A methionine on a loop of bacterial ribonuclease HII sits at the centre of the site considered here, offering a flexible, nonpolar side chain to a 63-residue helical minibinder. All structures and binding outcomes that follow come from computational prediction, and none has been measured.

Target sequence: MSQQFLFTASEPRIGELEELMRSRGHLHIIGVDEAGRGPLAGPVHAAAYWWSLEPGQEARWSGLNDSKKMRESQREALFDALCAEPARFELATSSAERIDAINILQATFEAMRSAVETLVRQRGQRPDLVVVDGNMIIPELDLPQQAIVKGDGRSLAIAAASVIAKVSRDRVMRQAEERWPGYGFSGHKGYGTAAHREAIATLGPTPLHRKSFKGVREHLEKSLE

Starting binder: MTEEEKAQKEMSRVLWELIPNAKKYSKEEFKKLVEEQKEKVKEKYPDFDFDVEFLIGELFPDE

Co-folded model of the target and the binder:
């Protein structure tokens, strides 16, 4: 994969990218990730997190090293800690309607670009590198970039962005349960579980549903008006 | 800029020209276009790789 130029031949480990960037004298990295590309309903969320390679960050790094294994309550606590410094992050979203208009891939990268551009403007400085989870860099962004496959396991900056995107989206989907009860949004977060698909077939799609997606578009005659 | 960064930039630039009009192609036609660009990038950057199937799956998820 494209990561071989940045990493050793051994198994990748989280923090390896930050160690490499520090050895090159880079001090500022933006990590980028999204949540919600696969669901049948809800927006896609993109987060950008400004990671400074300064002394004194070890406690936060420790929590991110275990992010894939953490309970929901631990992830929420990490989210709160990361967002306690609002100048370090930005969040942007693309709605189900936007996803239907331009497709999920373009909508995701539009949100990523918005989050990065807003964060750079907010901080008033350019990062040394933007690292994006996945295999493509962000279009129309005049900054140094690298896409990192499985980046949330290789970069602390990406892992931080991953937590922010995930928790922020989960909160939106839990709130959606109140507005459209009966679909199970608080549990499945919009993903196409059997129960979710059954609810769409029985109750029809809501305005949160991605009408262009398989599993939703077959039931548009039942759409709630 | 590293060789990987240069390769990713070259690949991504062309892909982002193609993606907005992906619906004008069949899945197999679009996959062929992406594979052709991947090979052009590999001529300049031999260690470059790109997961074409992953991209195609995201653009044509029902096929």
């Amino acid at each position: 994969m494209s990561q071989q130029f940045l990493f050793t031949a051994s198994e990748p480990r989280i923090g390896e990218l930050e160690e490499l960037m520090r050895s090159r004298g880079h001090l500022h990295i933006i990590g980028v990730d999204e949540a919600g590309r696969g669901p049948l309903a809800g927006p896609v969320h993109a987060a950008a997190y400004w990671w400074s390679l300064e002394p004194g960050q070890e406690a936060r790094w420790s929590g991110l090293n275990d992010s894939k294994k953490m309970r929901e309550s631990q992830r929420e606590a990490l989210f709160d800690a990361l967002c306690a410094e609002p100048a370090r992050f930005e969040l942007a979203t693309s709605s189900a309607e936007r996803i239907d208009a331009i497709n999920i891939l373009q909508a995701t990268f539009e949100a990523m670009r918005s989050a990065v551009e807003t964060l750079v403007r907010q901080r008033g400085q350019r990062p040394d590198l933007v690292v994006v989870d996945g295999n493509m860099i962000i279009p129309e962004l005049d900054l140094p970039q690298q896409a990192i496959v499985k980046g949330d396991g290789r970069s602390l900056a990406i892992a931080a962005a991953s937590v922010i995107a995930k928790v922020s989206r989960d909160r939106v989907m839990r709130q959606a349960e109140e507005r459209w009860p009966g679909y199970g949004f608080s549990g499945h977060k919009g993903y196409g579980t059997a129960a979710h698909r059954e609810a769409i077939a029985t109750l029809g799609p809501t305005p949160l549903h991605r009408k262009s997606f398989k599993g939703v578009r077959e039931h548009l005659e039942k759409s709630l008006e | 800029m590293t060789e990987e960064e240069k390769a990713q930039k070259e690949m991504s630039r062309v892909l982002w020209e193609l993606i907005p009009n992906a619906k004008k192609y069949s899945k197999e036609e679009f996959k062929k276009l992406v594979e052709e660009q991947k090979e052009k990038v590999k001529e300049k950057y031999p260690d470059f790789d790109f997961d074409v199937e992953f991209l195609i799956g995201e653009l044509f998820p029902d096929e």

The binder's first helix lies across target Met136 and Ile137, while its third helix and tail reach target Arg37, Leu105, Lys214 and Arg217. Below, residues belong to the binder unless identified as the target's.

## Variant 1: E5Q and P61A

Should E5Q and P61A be made, recognition of the target is predicted to improve. Gln5, in the first helix, rests against target Gln146 as glutamate does, but without the charge. Neither proline nor alanine at tail position 61 makes a lasting contact, and Asp62 loses its salt bridge to target Arg217. The contacts do not explain the gain, but both replacements enter the running best.

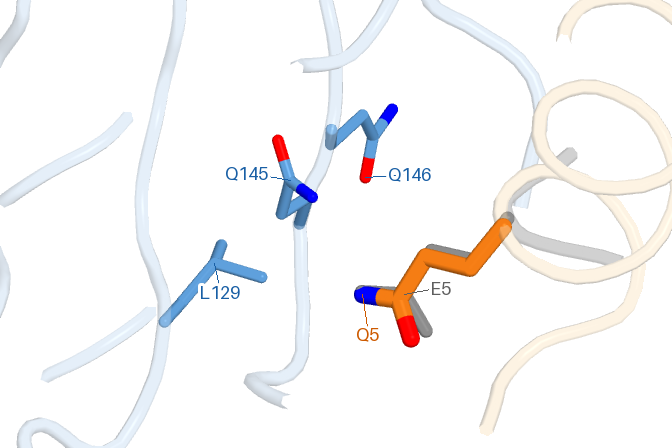
E5Q beside target Gln145 and Gln146, with the old side chain gray, the new one orange and target residues blue. In every panel, a dashed line is a polar contact in that particular model; the description keeps to bonds found in a majority of the models.

## Variant 2: T2K and E4G

With T2K and E4G, the modelled association seems to deteriorate. Lys2 brings a previously unengaged position against the like charge of target Arg24, Gly4 gives up the glutamate's contacts with target Met1 and Ser2, and the binder shifts. Either change could be responsible, and neither is kept.

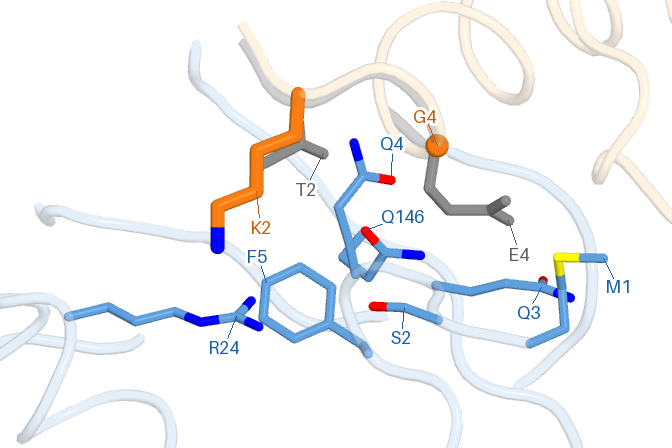
E4G and T2K with target Met1, Ser2 and Arg24.

## Variant 3: S12I and D51H

Following S12I and D51H, the complex is predicted to be far less stable. In the running best, Ser12 hydrogen-bonds to the backbone of target Ile137, and the backbone of loop residue Asp51 bonds to target Asn135. The variant cannot be placed reliably. Losing the serine hydroxyl is a plausible cause, although His51 may contribute.

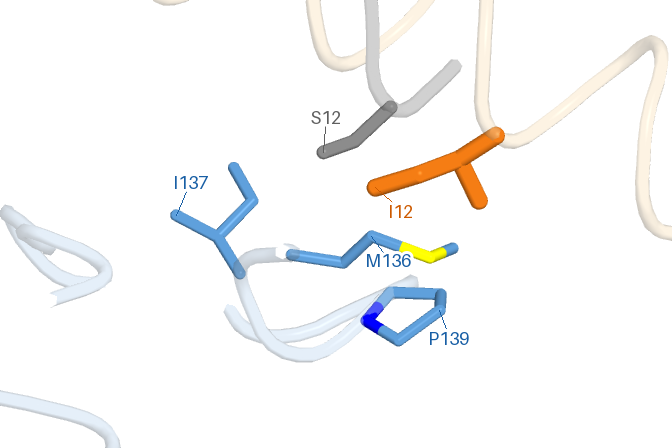
S12I with target Met136, Ile137 and Pro139.

## Variant 4: Q5I and E63V

Q5I with E63V counts as a heavy loser for predicted binding. Ile5 still meets target Gln146, terminal Val63 trades a glancing contact with target Lys214 for packing against target Phe213, and Glu4 leaves target Ser2. These modest changes do not account for so large a decline.

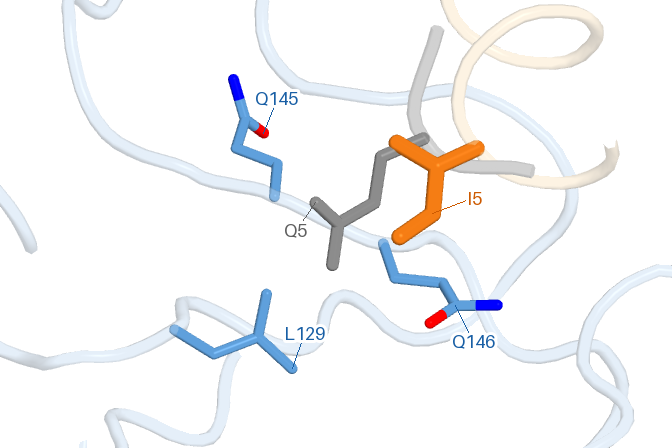
Q5I with target Leu129, Gln145 and Gln146.

## Variant 5: E4V and I19Y

Introducing E4V and I19Y into the first helix decreases predicted affinity. Position 4 moves from target Met1 and Ser2 to target Gln146. Tyr19 keeps the isoleucine's contacts with target Leu105 and Met136 and adds target Gln106. Other contacts form too, but Phe50 leaves target Met136. The ring may be too bulky, though its effect is not isolated.

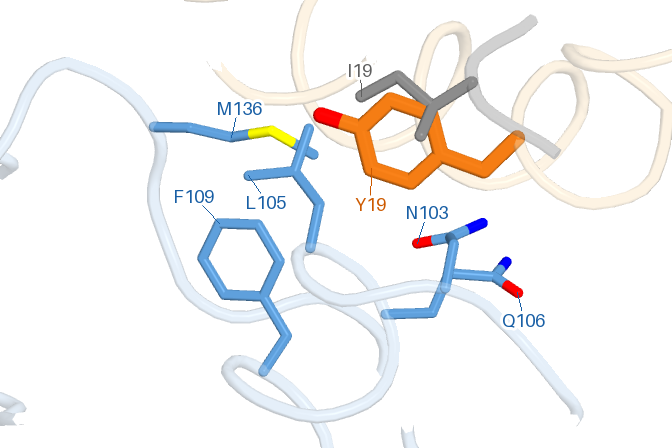
I19Y with target Leu105, Gln106 and Met136.

## Variant 6: Q8L and F50S

Should Q8L and F50S be made, recognition is expected to deteriorate sharply, and no dependable arrangement emerges. Leucine cannot reproduce the hydrogen bond from Gln8 to the backbone of target Ala147, and serine lacks the ring that Phe50 lays against target Asn135 and Met136. Either loss could matter.

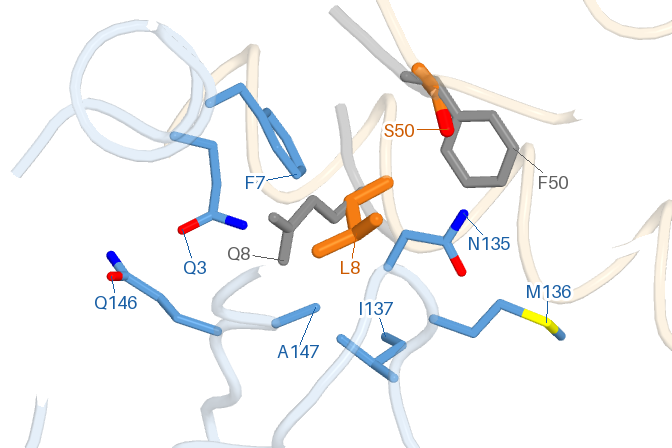
Q8L and F50S with target Asn135, Met136 and Ala147.

## Variant 7: L55F and D62G

With L55F and D62G, the computed association seems to improve. Where Leu55 in the third helix only grazes the target, Phe55 settles against target Leu105 and Met136, apparently filling nonpolar space. In the tail, the faint contacts of Asp62 give way to hydrogen bonds from the Gly62 backbone to target Lys214 and Arg217, perhaps because glycine bends more freely.

Trp16 also gains a hydrogen bond to target Glu140, while Glu4, Pro20 and Phe50 shed some packing. The credit cannot be divided, and both replacements are carried forward.

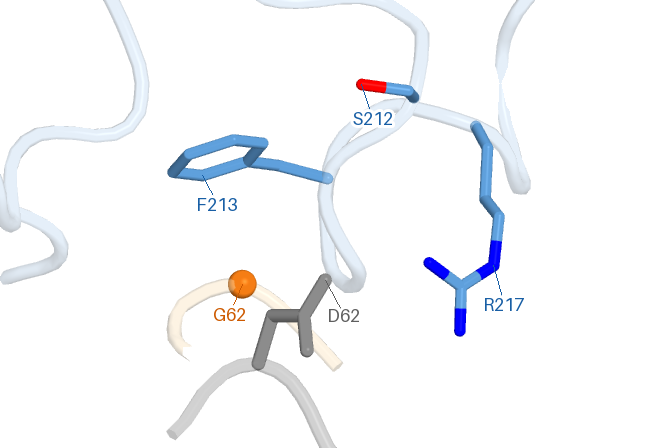
D62G with target Ser212, Phe213 and Arg217.

## Variant 8: S12K

Following S12K, the modelled complex is much less stable, and the binder's position becomes uncertain. Ser12 fits against target Met136 and Ile137 while bonding to the latter's backbone. This lone replacement suggests that a long, charged side chain cannot occupy the same space or preserve that bond.

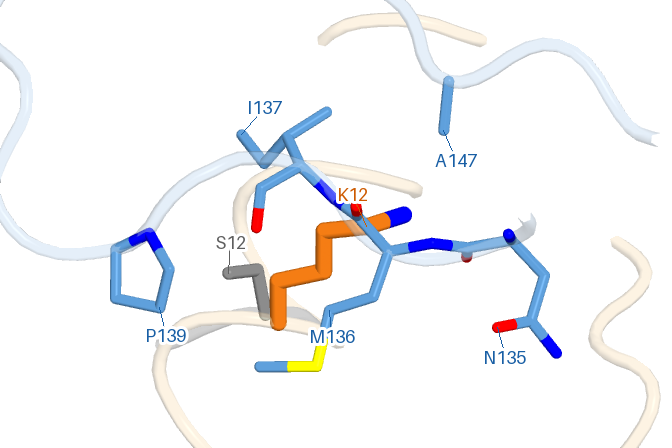
S12K laid onto the earlier design's pose, with target Met136, Ile137 and Pro139.

## Variant 9: Q5L and W16S

Q5L with W16S loses by a wide margin in predicted binding. Trp16 spans target Gln106, Phe109, Pro139 and Glu140, whereas serine reaches only the proline. Leu5 stays against target Gln146 but forfeits the glutamine's hydrogen bond. Removing the broad indole ring is probably the greater cost.

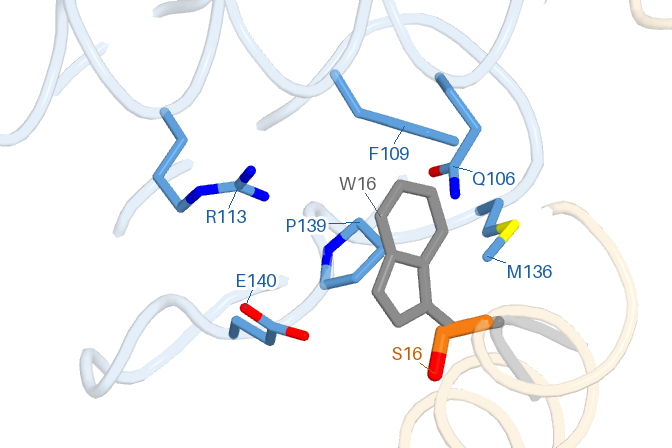
W16S with target Gln106, Phe109, Pro139 and Glu140.

## Variant 10: E4L

Introducing E4L leaves predicted affinity about the same. Glu4 hardly reaches target Gln146, while leucine contacts both it and target Gln4. Glu63 also gains a salt bridge to target Arg217. These peripheral additions appear to count for little, so the running best retains Glu4.

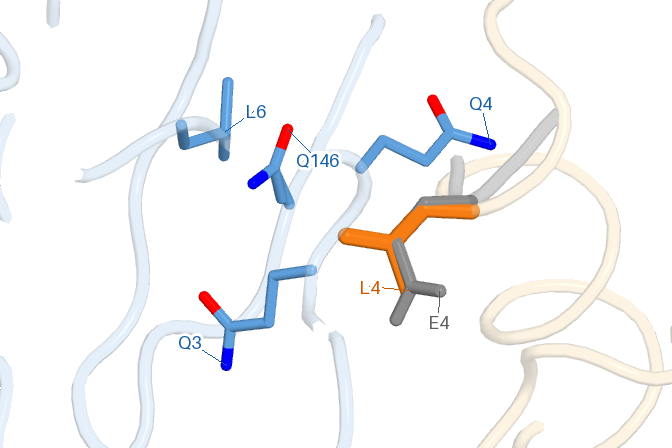
E4L with target Gln4 and Gln146.

## Variant 11: W16R and D51Q

Should W16R and D51Q be made, predicted recognition deteriorates greatly. Gln51 preserves the backbone bond to target Asn135, but Arg16 merely brushes the target, even though target Glu140 offers an opposite charge. Lys9 loses its packing on target Ile137, and Ser12 its hydrogen bond there. Charge seems a poor substitute for the tryptophan's aromatic surface.

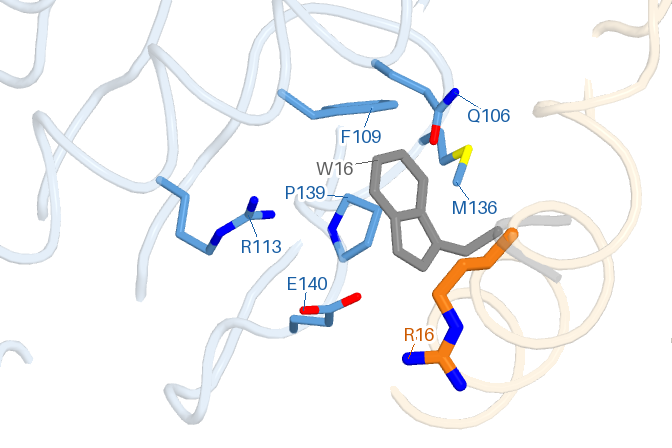
W16R with target Met136, Pro139 and Glu140.

## Variant 12: Q8W and W16V

With Q8W and W16V, the modelled association seems to deteriorate severely. No trustworthy placement results, so the explanation rests on the old contacts. Tryptophan probably disrupts the bond from position 8 to target Ala147, and valine is likely too short to stretch from target Phe109 to Glu140.

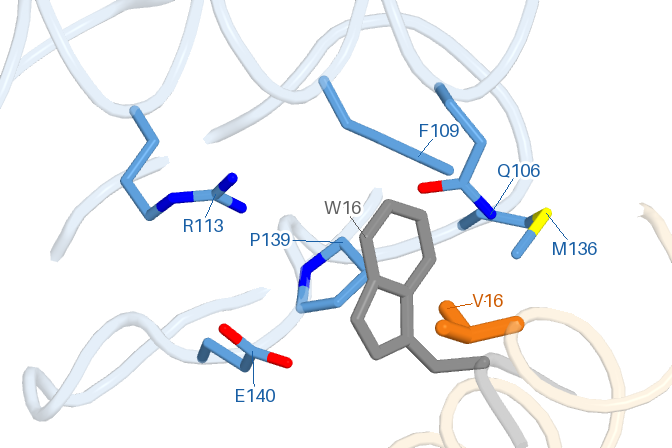
W16V with target Phe109, Pro139 and Glu140.

## Variant 13: S12K and E63D

Following S12K and E63D, the complex is computed to be far less stable, with no well-defined geometry. Glu63 only skims target Lys214 and Arg217, whereas Ser12 bonds to target Ile137. Since S12K alone causes a similar decline, the lysine is the likely cause.

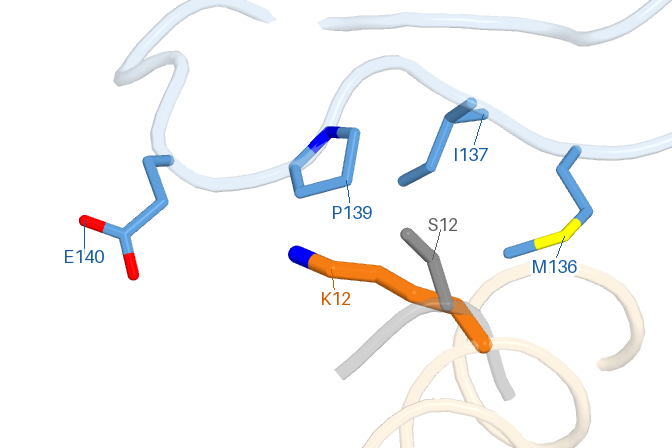
S12K with target Met136, Ile137 and Glu140.

## Variant 14: E4R and Q5V

E4R with Q5V rates as a loser for predicted binding. Position 4 goes from marginal contact to none that persists, and Val5 gives up the hydrogen bond and close packing with target Gln146. Trp16 also loses packing against target Glu140. Valine may be too short and nonpolar here, though Arg4 could share the blame.

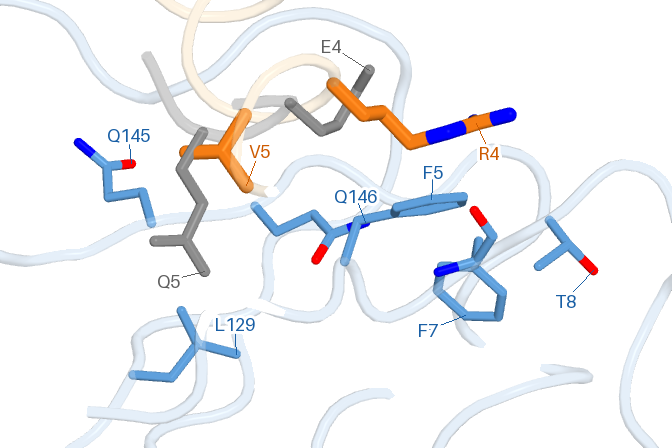
Q5V and E4R with target Gln145 and Gln146.

## Variant 15: L15F

Introducing L15F greatly decreases predicted affinity. Both side chains touch target Met136, but with phenylalanine, Ser12 loses its own contact with that methionine and its bond to target Ile137. The bond from Trp16 to target Glu140 also disappears. The larger ring probably wedges the first helix out of place.

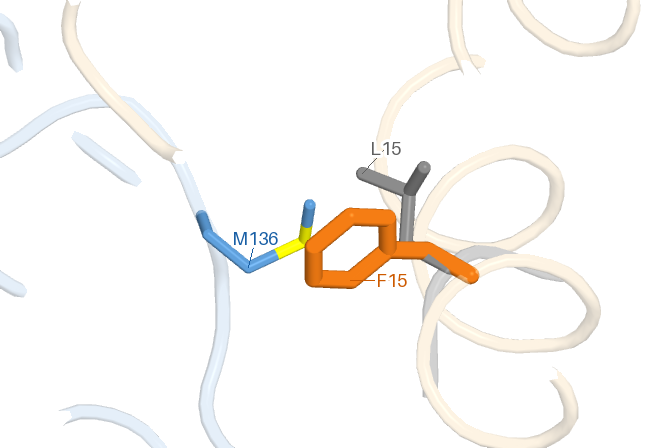
L15F with target Met136.

## Variant 16: G62N and E63D

Should G62N and E63D be made, recognition is expected to continue essentially unaltered. Asn62 keeps the backbone bonds to target Lys214 and Arg217 and adds contact with target Phe213, while loosely engaged position 63 gains a backbone bond to target Arg217. Like glycine, asparagine tolerates unusual backbone angles, which may explain the tie. Neither replacement is adopted.

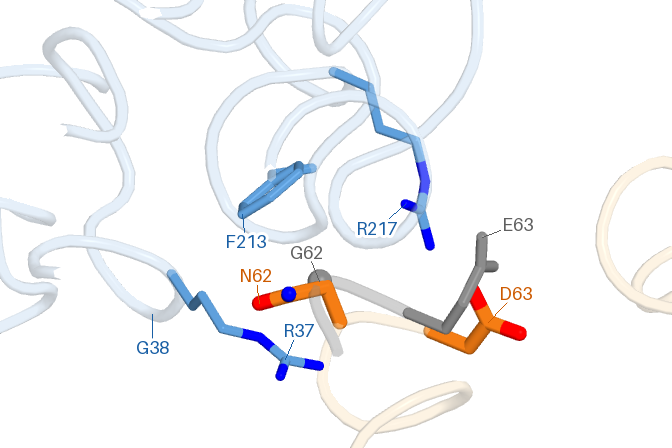
G62N and E63D with target Phe213 and Arg217.

## Variant 17: I19V

With I19V, the predicted association seems to improve. Valine, one carbon smaller, meets target Leu105 and Gln106 just as isoleucine does. It may fit more comfortably at this end of the first helix, but the unchanged contacts do not establish why. Val19 joins the running best.

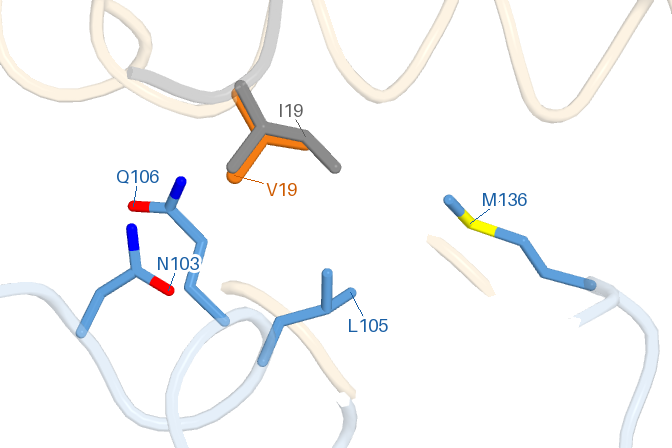
I19V with target Leu105 and Gln106.

## Variant 18: F54L and E58N

Following F54L and E58N in the third helix, the modelled complex is more stable. Leu54 takes over the phenylalanine's contact with target Asn135, and Asn58 stays against target Arg37 without the glutamate's salt bridge. The contacts leave the gain unexplained, and both replacements are kept.

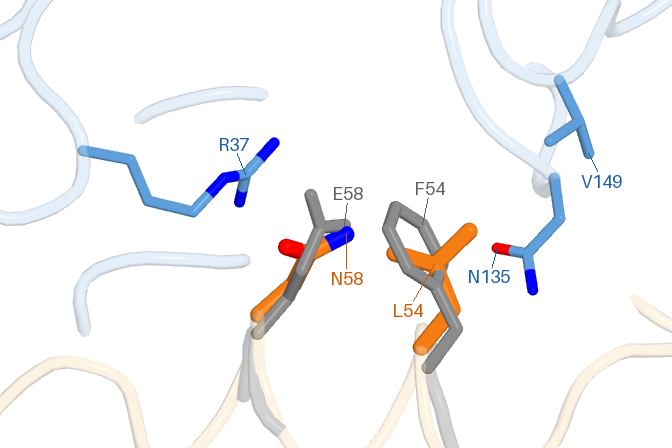
E58N and F54L with target Arg37, Asn135 and Val149.

## The resulting design

The best design overall combines E5Q, I19V, F54L, L55F, E58N, P61A and D62G, and is predicted to bind far better than the starting binder.

Final sequence: MTEEQKAQKEMSRVLWELVPNAKKYSKEEFKKLVEEQKEKVKEKYPDFDFDVELFIGNLFAGE

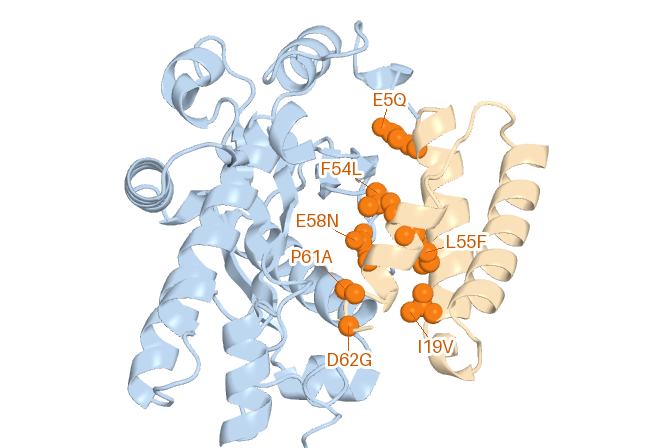
The whole final complex, with the target pale blue, the binder pale orange and side chains that differ from the start as orange spheres.

The predictions favor a first helix fitted closely to the target loop around Met136. That means a small hydrogen-bonding serine at position 12, leucine at 15, and the broad ring of Trp16 against target Phe109, Pro139 and Glu140. A compact valine suits position 19, while glutamines at 5 and 8 supply hydrogen bonds to target Gln146 and Ala147. The evidence for positions 5, 8 and 16 comes only from paired replacements.

With the same caution, the predictions favor an aromatic residue at 55 against target Leu105 and Met136, and glycine or asparagine at 62, where the backbone can bond to target Lys214. A salt bridge from position 58 appears dispensable, and extra contacts at the chain ends bring no evident gain. The changes to avoid are those that add bulk at 12 or 15, remove the ring at 16, or sacrifice hydrogen bonds to the target's backbone.